Designing an antibody against a Curtobacterium Lsr2 family protein

The target, an Lsr2 family protein from Curtobacterium or possibly one domain of it, has this sequence: MAQKVTVQLVDDLDDSPIAPGEGRTVEFAFDGSSYEIDLTDDNVDKFREAISDYVAAARKVSGRRSGGAAPKSAPKRGNSEELAKIREWAKENGYEVSTRGRISTQVQEAYAAAH

The starting binder is an antibody Fv with these heavy-chain and light-chain variable domains: VH: QVQLQQSDAELVKPGASVKISCKASGYDFTLLNMHWVKQKPEQGLEWIGYISPYDGRTKYNEKFKGKATLTADKSSSTAYMQLNSLTSEDSAVYFCKMGSKHYWGQGTTLTVSS VL: DIVMTQSQKFMSTSLGNRVSVTCKASQNVKKYVAWFQQKPGQSPKTLIYSASTRFSGVPDRFTGSGSGTDFTLTINNVQSEDLAEYFCQQDSKRPLTFGGGTKLEIK

Folding the sequences together gives this model.
Amino acid sequence: MAQKVTVQLVDDLDDSPIAPGEGRTVEFAFDGSSYEIDLTDDNVDKFREAISDYVAAARKVSGRRSGGAAPKSAPKRGNSEELAKIREWAKENGYEVSTRGRISTQVQEAYAAAH
Amino acid sequence: QVQLQQSDAELVKPGASVKISCKASGYDFTLLNMHWVKQKPEQGLEWIGYISPYDGRTKYNEKFKGKATLTADKSSSTAYMQLNSLTSEDSAVYFCKMGSKHYWGQGTTLTVSS
Amino acid sequence: DIVMTQSQKFMSTSLGNRVSVTCKASQNVKKYVAWFQQKPGQSPKTLIYSASTRFSGVPDRFTGSGSGTDFTLTINNVQSEDLAEYFCQQDSKRPLTFGGGTKLEIK
């Protein structure tokens, strides 16, 4: 019996499919919490426009994001580095994934079983 | 105050290329996509596409793929649109527009005449 | 592509009157509609976005309404400076599309 598993990435706001080569993961922080959201290009554009006046009115603070590669605490589950490892493994093992977007539970479980 | 300053009007011959500029000031150049819009006399407005100055990503109206090429220069806060293989159908006023609904440039008139 | 239809290409009115410019989308665009004013010889200016939100500096006599497919720009107490062409635009999905425009004349 032959099976083919196809991974479909979806927009986190509206569950619409993210086409190959479209969309991206947006990172943001609000009130001391950090978030990641997977969005189609259309929803990225809407997000940028929704926050643009706040960003334009805000005082820009010097940010030191170059040091983020040297974590100060234990790694957290679901971080973007861990997701990238899963995507790379999935490509090497015959699963179809995009470079961005949500990874299906089946792919994540297969990764965990092999590691 | 947000301002989009476009380059001067152009008179060119068929078959030539032209590059129209749009310099932004008063707003963070990387924050919003820079859109381009065509307006012909007695016709409506047509969306050409946009460029994201943040990462250089572009999206084009299928009608203008191969006709228009969008670029941006973060260091000068300037977006560019190159139009290739010009014909009389390309004679129009071209606008840059910051964001899908925010600010418009003053327009650049392109006349393609033999 | 989503077609935006402004069925009235020309409208004529008198000072102080109320006029309504309509725009119909060929499919549901939620509230992702903007209205622009273009006076003769000038570039467009944004009046309304998100169907009903006035852009900064736009007089209260301009109001927008609608959602889904049917949208209206209403101009109360029409002034002589309102002589212009009015366009709707959707930004729900690419490509962005515009209505054909409605020219307002003042008698």

The site is mainly helical and rich in acids. The target's Asp41, Asp42, Asp45, Glu49 and Asp53 lie among the basic Lys46 and Arg48 and the uncharged Val44, Ser52, Val55 and Ala56. Nearby, the target has Arg24 on a strand and Asp14 and Glu22 in loops.

All structures and binding outcomes here are computed, not measured. Residues are numbered sequentially along each chain, without a standard antibody scheme. Each mutant is compared with the baseline, the best design so far.

The first mutant has asparagine in place of light-chain Lys31, and it performs about the same as the baseline in silico. Neither side chain at this CDR-L1 position keeps in contact with the target, which probably explains why the lost charge matters little. The baseline stands.

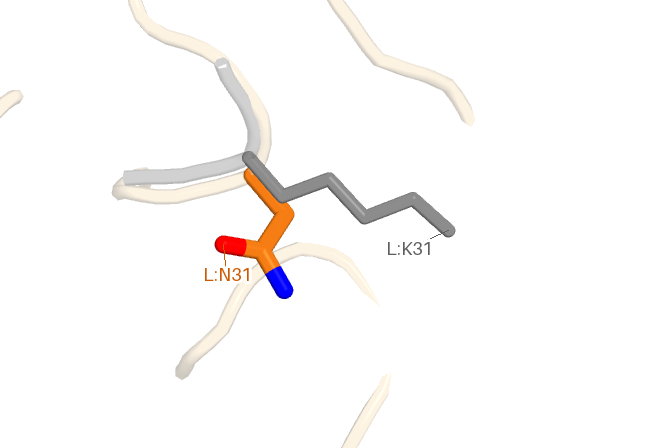
Asparagine in place of light-chain Lys31, with no target residue near enough to draw; close-ups show old side chains in gray, new ones in orange and target residues in blue. The close-ups each come from a single predicted structure, whose polar contacts are dashed; the discussion ignores those that don't recur across predictions.

With phenylalanine in place of heavy-chain Tyr54, in CDR-H2, the design is about as likely to bind, by the model. Tyrosine only grazes the target's Arg48, while phenylalanine rests against both Arg48 and Arg24. The hydroxyl appears dispensable, but the extra packing brings no clear gain, and tyrosine stays.

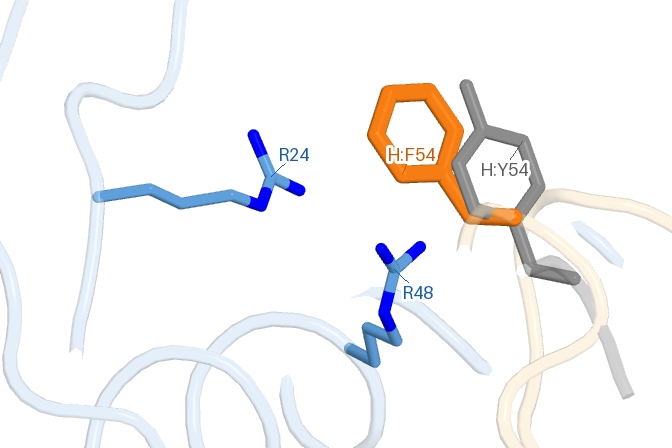
Phenylalanine in place of heavy-chain Tyr54, with target Arg24 and Arg48.

Leucine in place of heavy-chain Tyr27, tryptophan in place of Thr30 and lysine in place of Gly99 together give a mutant that underperforms badly in silico. In the baseline, Tyr27 hydrogen-bonds to the target's Ser52 and lies against Ala56, while Thr30 and Gly99 brush target Arg48 and Glu49, respectively. Leucine cannot make those hydrogen bonds, and the other two mutations add bulk. The mutant has no reliable predicted pose, so these explanations remain guesses, and it is dropped.

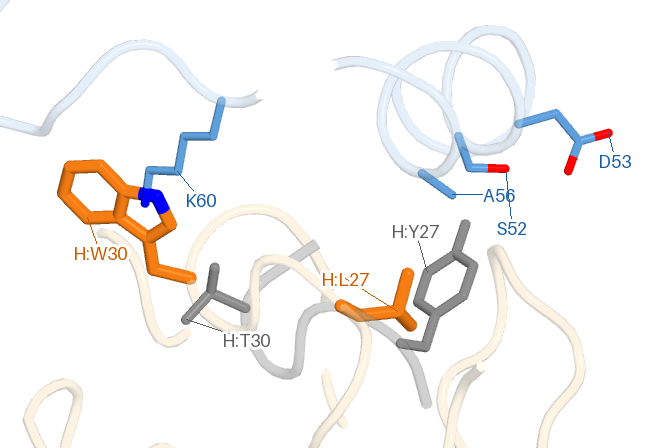
Leucine in place of heavy-chain Tyr27 and tryptophan in place of Thr30, with target Ser52, Asp53, Ala56 and Lys60.

Another heavy-chain mutant carries lysine in place of Leu31, phenylalanine in place of Arg57 and arginine in place of Lys59. It is expected to be a much weaker binder and is discarded. Leu31 in CDR-H1 covers the target's Ser52 and Val55, and both Arg57 and Lys59 in CDR-H2 form salt bridges with target Asp41. The model cannot place this mutant with confidence, but putting a charge on an uncharged patch while removing one beside an acid is plausibly costly.

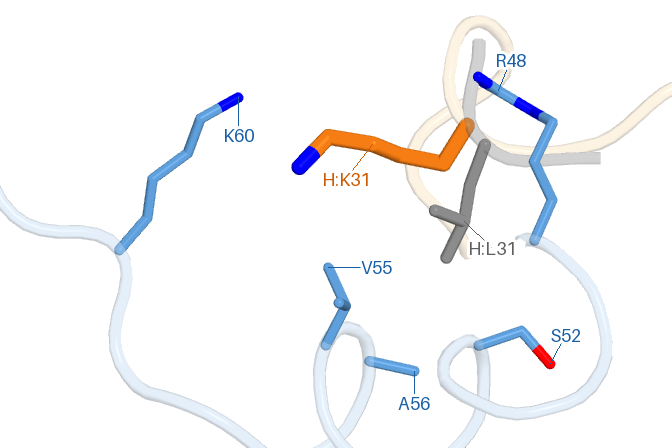
Lysine in place of heavy-chain Leu31, overlaid on the baseline pose, with target Arg48, Ser52, Val55, Ala56 and Lys60.

Tyrosine in place of heavy-chain Leu32 makes the design less likely to bind, by the model. Leucine sits against the target's Glu49 and Ser52, whereas tyrosine yields no dependable pose. The ring may be too large for this spot on the helix. The baseline keeps leucine.

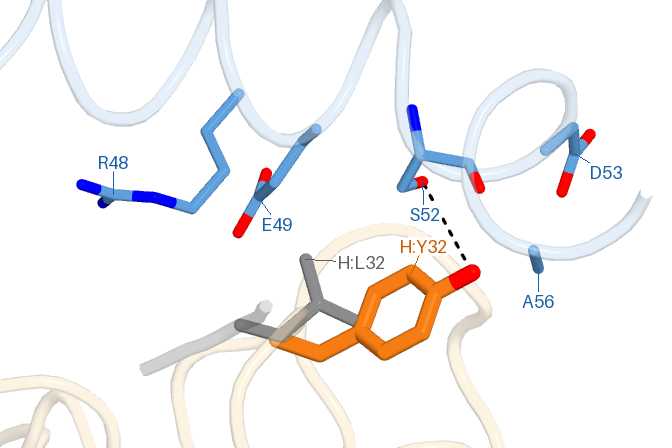
Tyrosine in place of heavy-chain Leu32, with target Arg48, Glu49, Ser52, Asp53 and Ala56.

The next mutant combines isoleucine in place of heavy-chain Asp28, phenylalanine in place of light-chain Tyr32 and aspartate in place of light-chain Ser92. It outperforms the baseline in silico and replaces it. Position 28 gives up a salt bridge with the target's Lys60 for a light touch on Ala56. Phenylalanine leans on target Lys46 as tyrosine does. Asp92, in CDR-L3, retains the backbone hydrogen bond to that lysine and adds a salt bridge. The new charge pair may help, though its effect cannot be separated from the other two mutations.

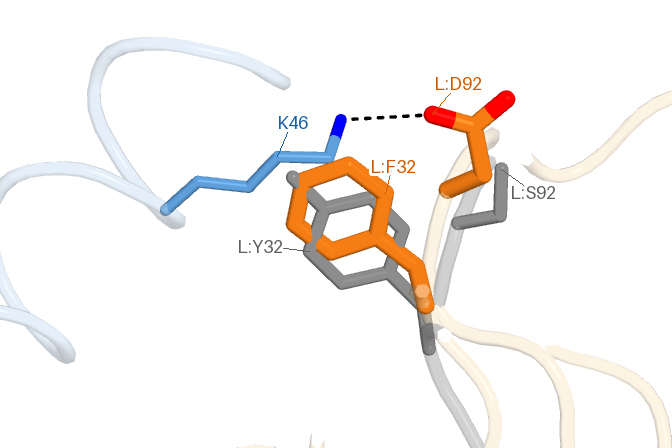
Aspartate in place of light-chain Ser92 and phenylalanine in place of light-chain Tyr32, with target Lys46.

With tyrosine in place of heavy-chain Asp55, the design is expected to be a stronger binder. The aspartate in CDR-H2 makes no lasting contact, but tyrosine reaches the target's Arg24, Val44 and Arg48 and hydrogen-bonds to Arg48. Aromatic rings pack well against arginine's flat guanidinium group, which probably contributes. Heavy-chain Arg57 also gains a salt bridge with target Asp45. This mutant becomes the baseline.

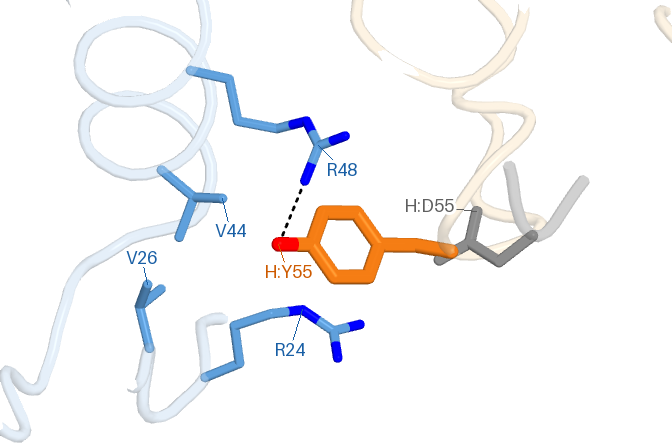
Tyrosine in place of heavy-chain Asp55, with target Arg24, Val26, Val44 and Arg48.

Serine in place of heavy-chain Leu31, phenylalanine in place of Arg57 and lysine in place of Ser100 leave the design far less likely to bind, by the model. The mutations remove leucine's nonpolar cover of target Val55, the charge that pairs with target Asp41 and Asp45, and a CDR-H3 hydroxyl bonded to target Glu49. Any of these losses could matter, and no trustworthy pose emerges. The baseline is unchanged.

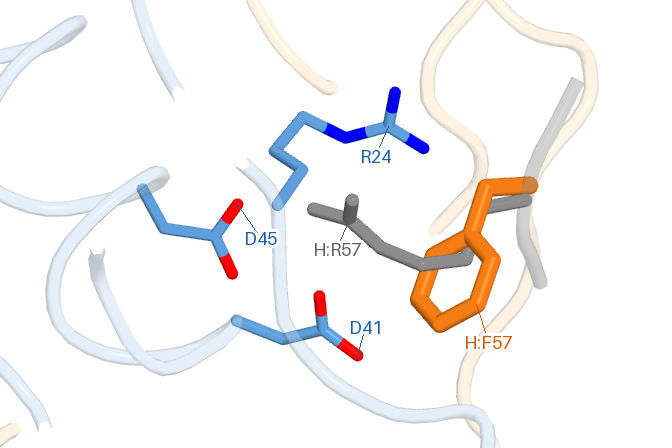
Phenylalanine in place of heavy-chain Arg57, overlaid on the baseline pose, with target Arg24, Asp41 and Asp45.

A mutant with threonine in place of heavy-chain Tyr50, leucine in place of heavy-chain Tyr54 and glutamate in place of light-chain Arg94 underperforms by a wide margin in silico. In the baseline, Tyr50 hydrogen-bonds to the target's Asp45, Tyr54 rests on target Arg48, and Arg94 pairs with target Asp42. The mutant's pose is uncertain, but threonine may be too short, and glutamate would bring negative charge to an acidic patch. None of these is kept.

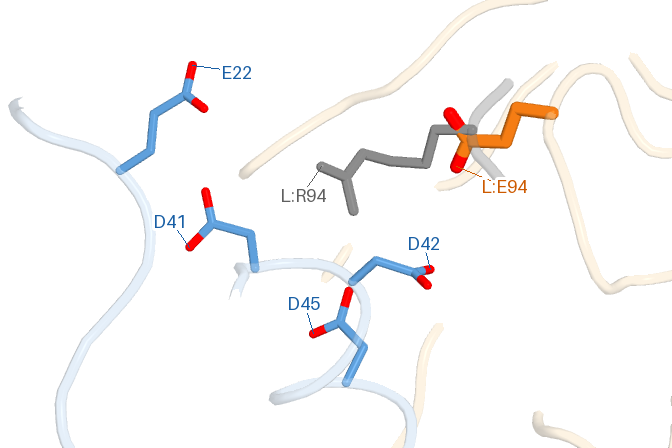
Glutamate in place of light-chain Arg94, with target Glu22, Asp41, Asp42 and Asp45.

Next come aspartate in place of heavy-chain Gly99, arginine in place of heavy-chain Ser100 and phenylalanine in place of light-chain Asp92. The expected result is a much weaker binder, which is set aside. Gly99 and Ser100 lie next to the target's Glu49, where aspartate could be repelled and arginine might not fit. Phenylalanine cannot form Asp92's salt bridge with target Lys46. The model offers no firm pose to distinguish these possibilities.

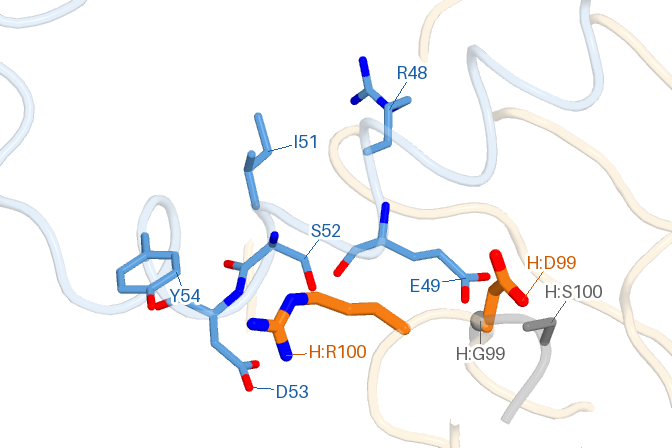
Arginine in place of heavy-chain Ser100 and aspartate in place of Gly99, overlaid on the baseline pose, with target Arg48, Glu49, Ile51, Ser52, Asp53 and Tyr54.

Tyrosine in place of heavy-chain Arg57 underperforms in silico. The ring lies against the target's Arg24 and Asp41 and removes a close approach between two arginines, but the salt bridges to target Asp41 and Asp45 disappear. Heavy-chain Tyr50 switches its hydrogen bond from target Asp45 to Asp42, and heavy-chain Tyr55 loses its bond to target Arg48. Positive charge seems worth more here than aromatic packing, and arginine stays.

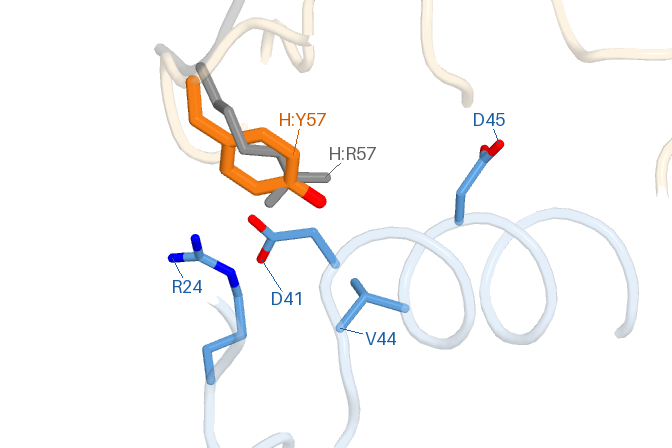
Tyrosine in place of heavy-chain Arg57, with target Arg24, Asp41, Val44 and Asp45.

With serine in place of heavy-chain Tyr27, glycine in place of Leu32 and lysine in place of Gly99, the design is far less likely to bind, by the model. Shrinking the two CDR-H1 side chains probably strips contacts from the target's Glu49, Ser52, Asp53 and Ala56, while lysine may crowd CDR-H3. The mutant cannot be positioned reliably, and the baseline holds.

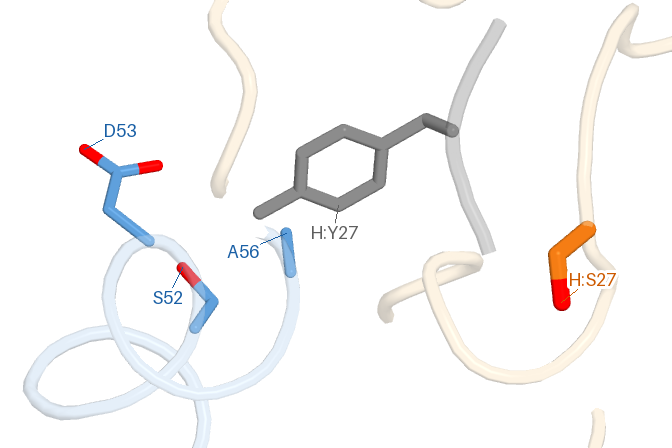
Serine in place of heavy-chain Tyr27, overlaid on the baseline pose, with target Ser52, Asp53 and Ala56.

Asparagine in place of heavy-chain Leu32, arginine in place of Asn33 and aspartate in place of Gly56 give a mutant that outperforms the baseline in silico. Asn32 stays against the target's Glu49 and adds a hydrogen bond to target Ser52. Position 33 trades a hydrogen bond to target Asp45 for packing along Asp45 and Glu49, plus a salt bridge and a backbone hydrogen bond to Glu49. Position 56 stays out of steady contact.

The pose also shifts: heavy-chain Tyr27 lets go of target Ser52 and Ala56, heavy-chain Ile28 settles onto target Val55 and Ala56, and heavy-chain Leu31 packs against target Arg48. An arginine between two acids makes chemical sense, but the gain belongs to the whole set, which forms the new baseline.

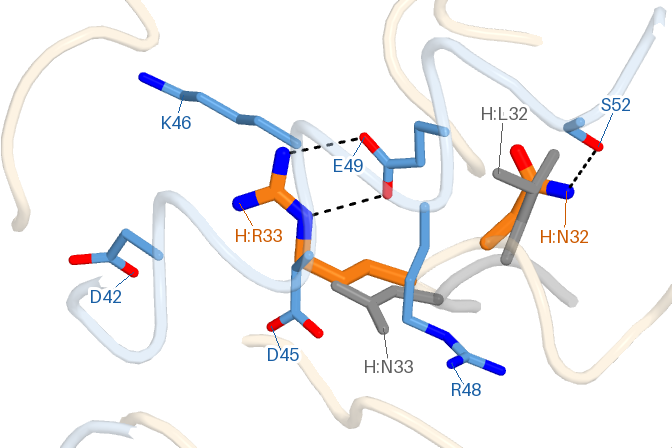
Arginine in place of heavy-chain Asn33 and asparagine in place of Leu32, with target Asp42, Asp45, Lys46, Arg48, Glu49 and Ser52.

A mutant with asparagine in place of heavy-chain Ser52 and glutamine in place of light-chain Phe32 is more likely to bind, by the model. Asparagine preserves serine's hydrogen bond to the target's Asp45 and also packs against it. Glutamine, like phenylalanine in the shifted pose, only skims target Lys46, and heavy-chain Tyr55 slips off target Val44. These small differences do not clearly explain the gain. Both mutations join the baseline.

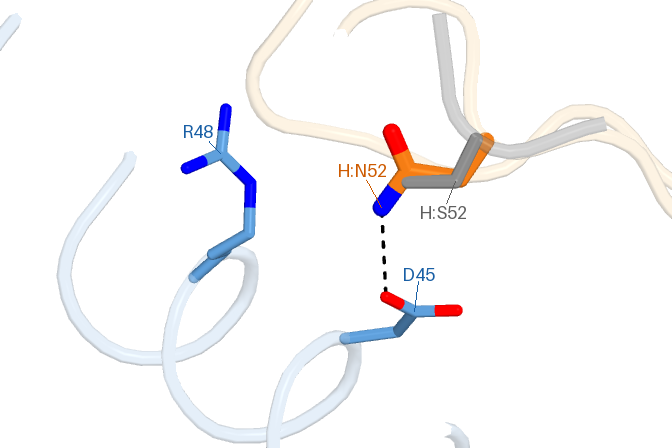
Asparagine in place of heavy-chain Ser52, with target Asp45 and Arg48.

Serine in place of heavy-chain Arg33, asparagine in place of heavy-chain Lys101 and serine in place of light-chain Asp92 are expected to make a much weaker binder. Ser33 only grazes the target's Asp45 and loses the salt bridge to Glu49, while Asn101 forfeits lysine's bridge to target Asp53. Heavy-chain Ser100 also loses its side-chain hydrogen bond to target Glu49. Position 92 has little contact with target Lys46 either way, so the two lost positive charges are the likelier cause. The baseline is retained.

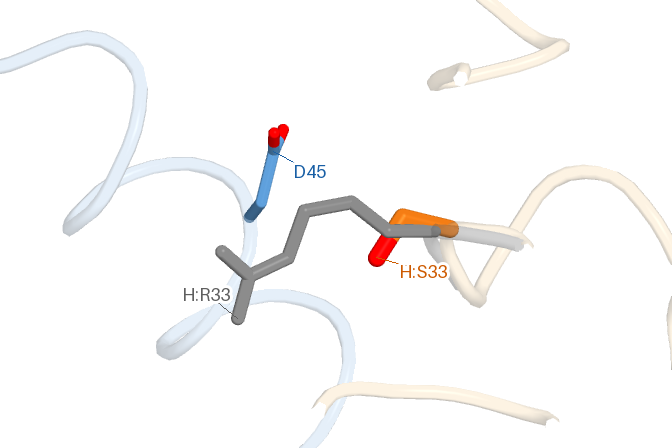
Serine in place of heavy-chain Arg33, with the baseline binder overlaid on the new pose and target Asp45 drawn.

With tryptophan in place of heavy-chain Ile28, valine in place of Leu31 and arginine in place of Asn52, the design underperforms severely in silico. Ile28 and Leu31 share the surface around the target's Val55, and Asn52 fits against target Asp45. Tryptophan and arginine may be too large and valine too short, though there is no credible pose to check. The mutations are dropped.

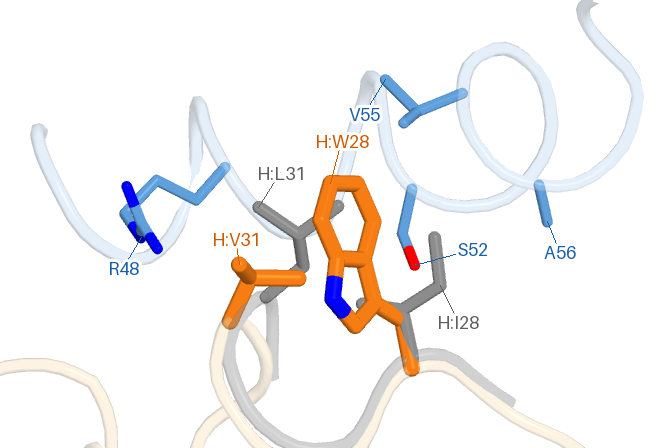
Tryptophan in place of heavy-chain Ile28 and valine in place of Leu31, overlaid on the baseline pose, with target Arg48, Ser52, Val55 and Ala56.

The best design overall is the remaining baseline, which carries heavy-chain Ile28, Asn32, Arg33, Asn52, Tyr55 and Asp56 with light-chain Gln32 and Asp92. It is expected to be a much stronger binder than the starting antibody, and its interface is predicted with confidence.

Its sequences are: VH: QVQLQQSDAELVKPGASVKISCKASGYIFTLNRMHWVKQKPEQGLEWIGYINPYYDRTKYNEKFKGKATLTADKSSSTAYMQLNSLTSEDSAVYFCKMGSKHYWGQGTTLTVSS VL: DIVMTQSQKFMSTSLGNRVSVTCKASQNVKKQVAWFQQKPGQSPKTLIYSASTRFSGVPDRFTGSGSGTDFTLTINNVQSEDLAEYFCQQDDKRPLTFGGGTKLEIK

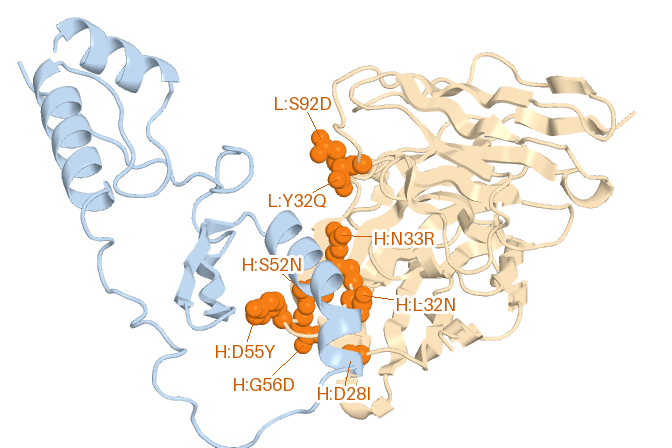
The whole final complex, with the target in pale blue, the binder in pale orange and side chains that differ from the start as orange spheres.

Against this target, the predictions favor positive charges facing the acids. Heavy-chain Arg33 meets target Glu49, heavy-chain Arg57 spans target Asp41 and Asp45, heavy-chain Lys59 reaches target Glu22 and Asp41, and heavy-chain Lys101 pairs with target Asp53. Light-chain Arg94 and Lys30 meet target Asp42 and Asp14, respectively. Among these, only Arg57 is supported by a mutation made alone.

The predictions also favor aromatic rings at heavy-chain positions 54 and 55, beside the target's Arg48 and Arg24, with the clearest evidence for Tyr55. Medium-sized aliphatic side chains at heavy-chain 28 and 31 cover target Val55 and Ala56. Neutral polar groups supply hydrogen bonds: heavy-chain Asn32 to target Ser52, heavy-chain Tyr50 and Asn52 to target Asp45, and heavy-chain Ser100 to target Glu49.

The model disfavors tyrosine at heavy-chain 32 and at 57. Less certainly, since the evidence comes from combined mutations, it argues against removing other positive charges from the acidic face, placing acids opposite that face, or putting long charged side chains at heavy-chain 31, 52, 99 and 100. Positive charge appears useful where it has both an acidic partner and room to reach it.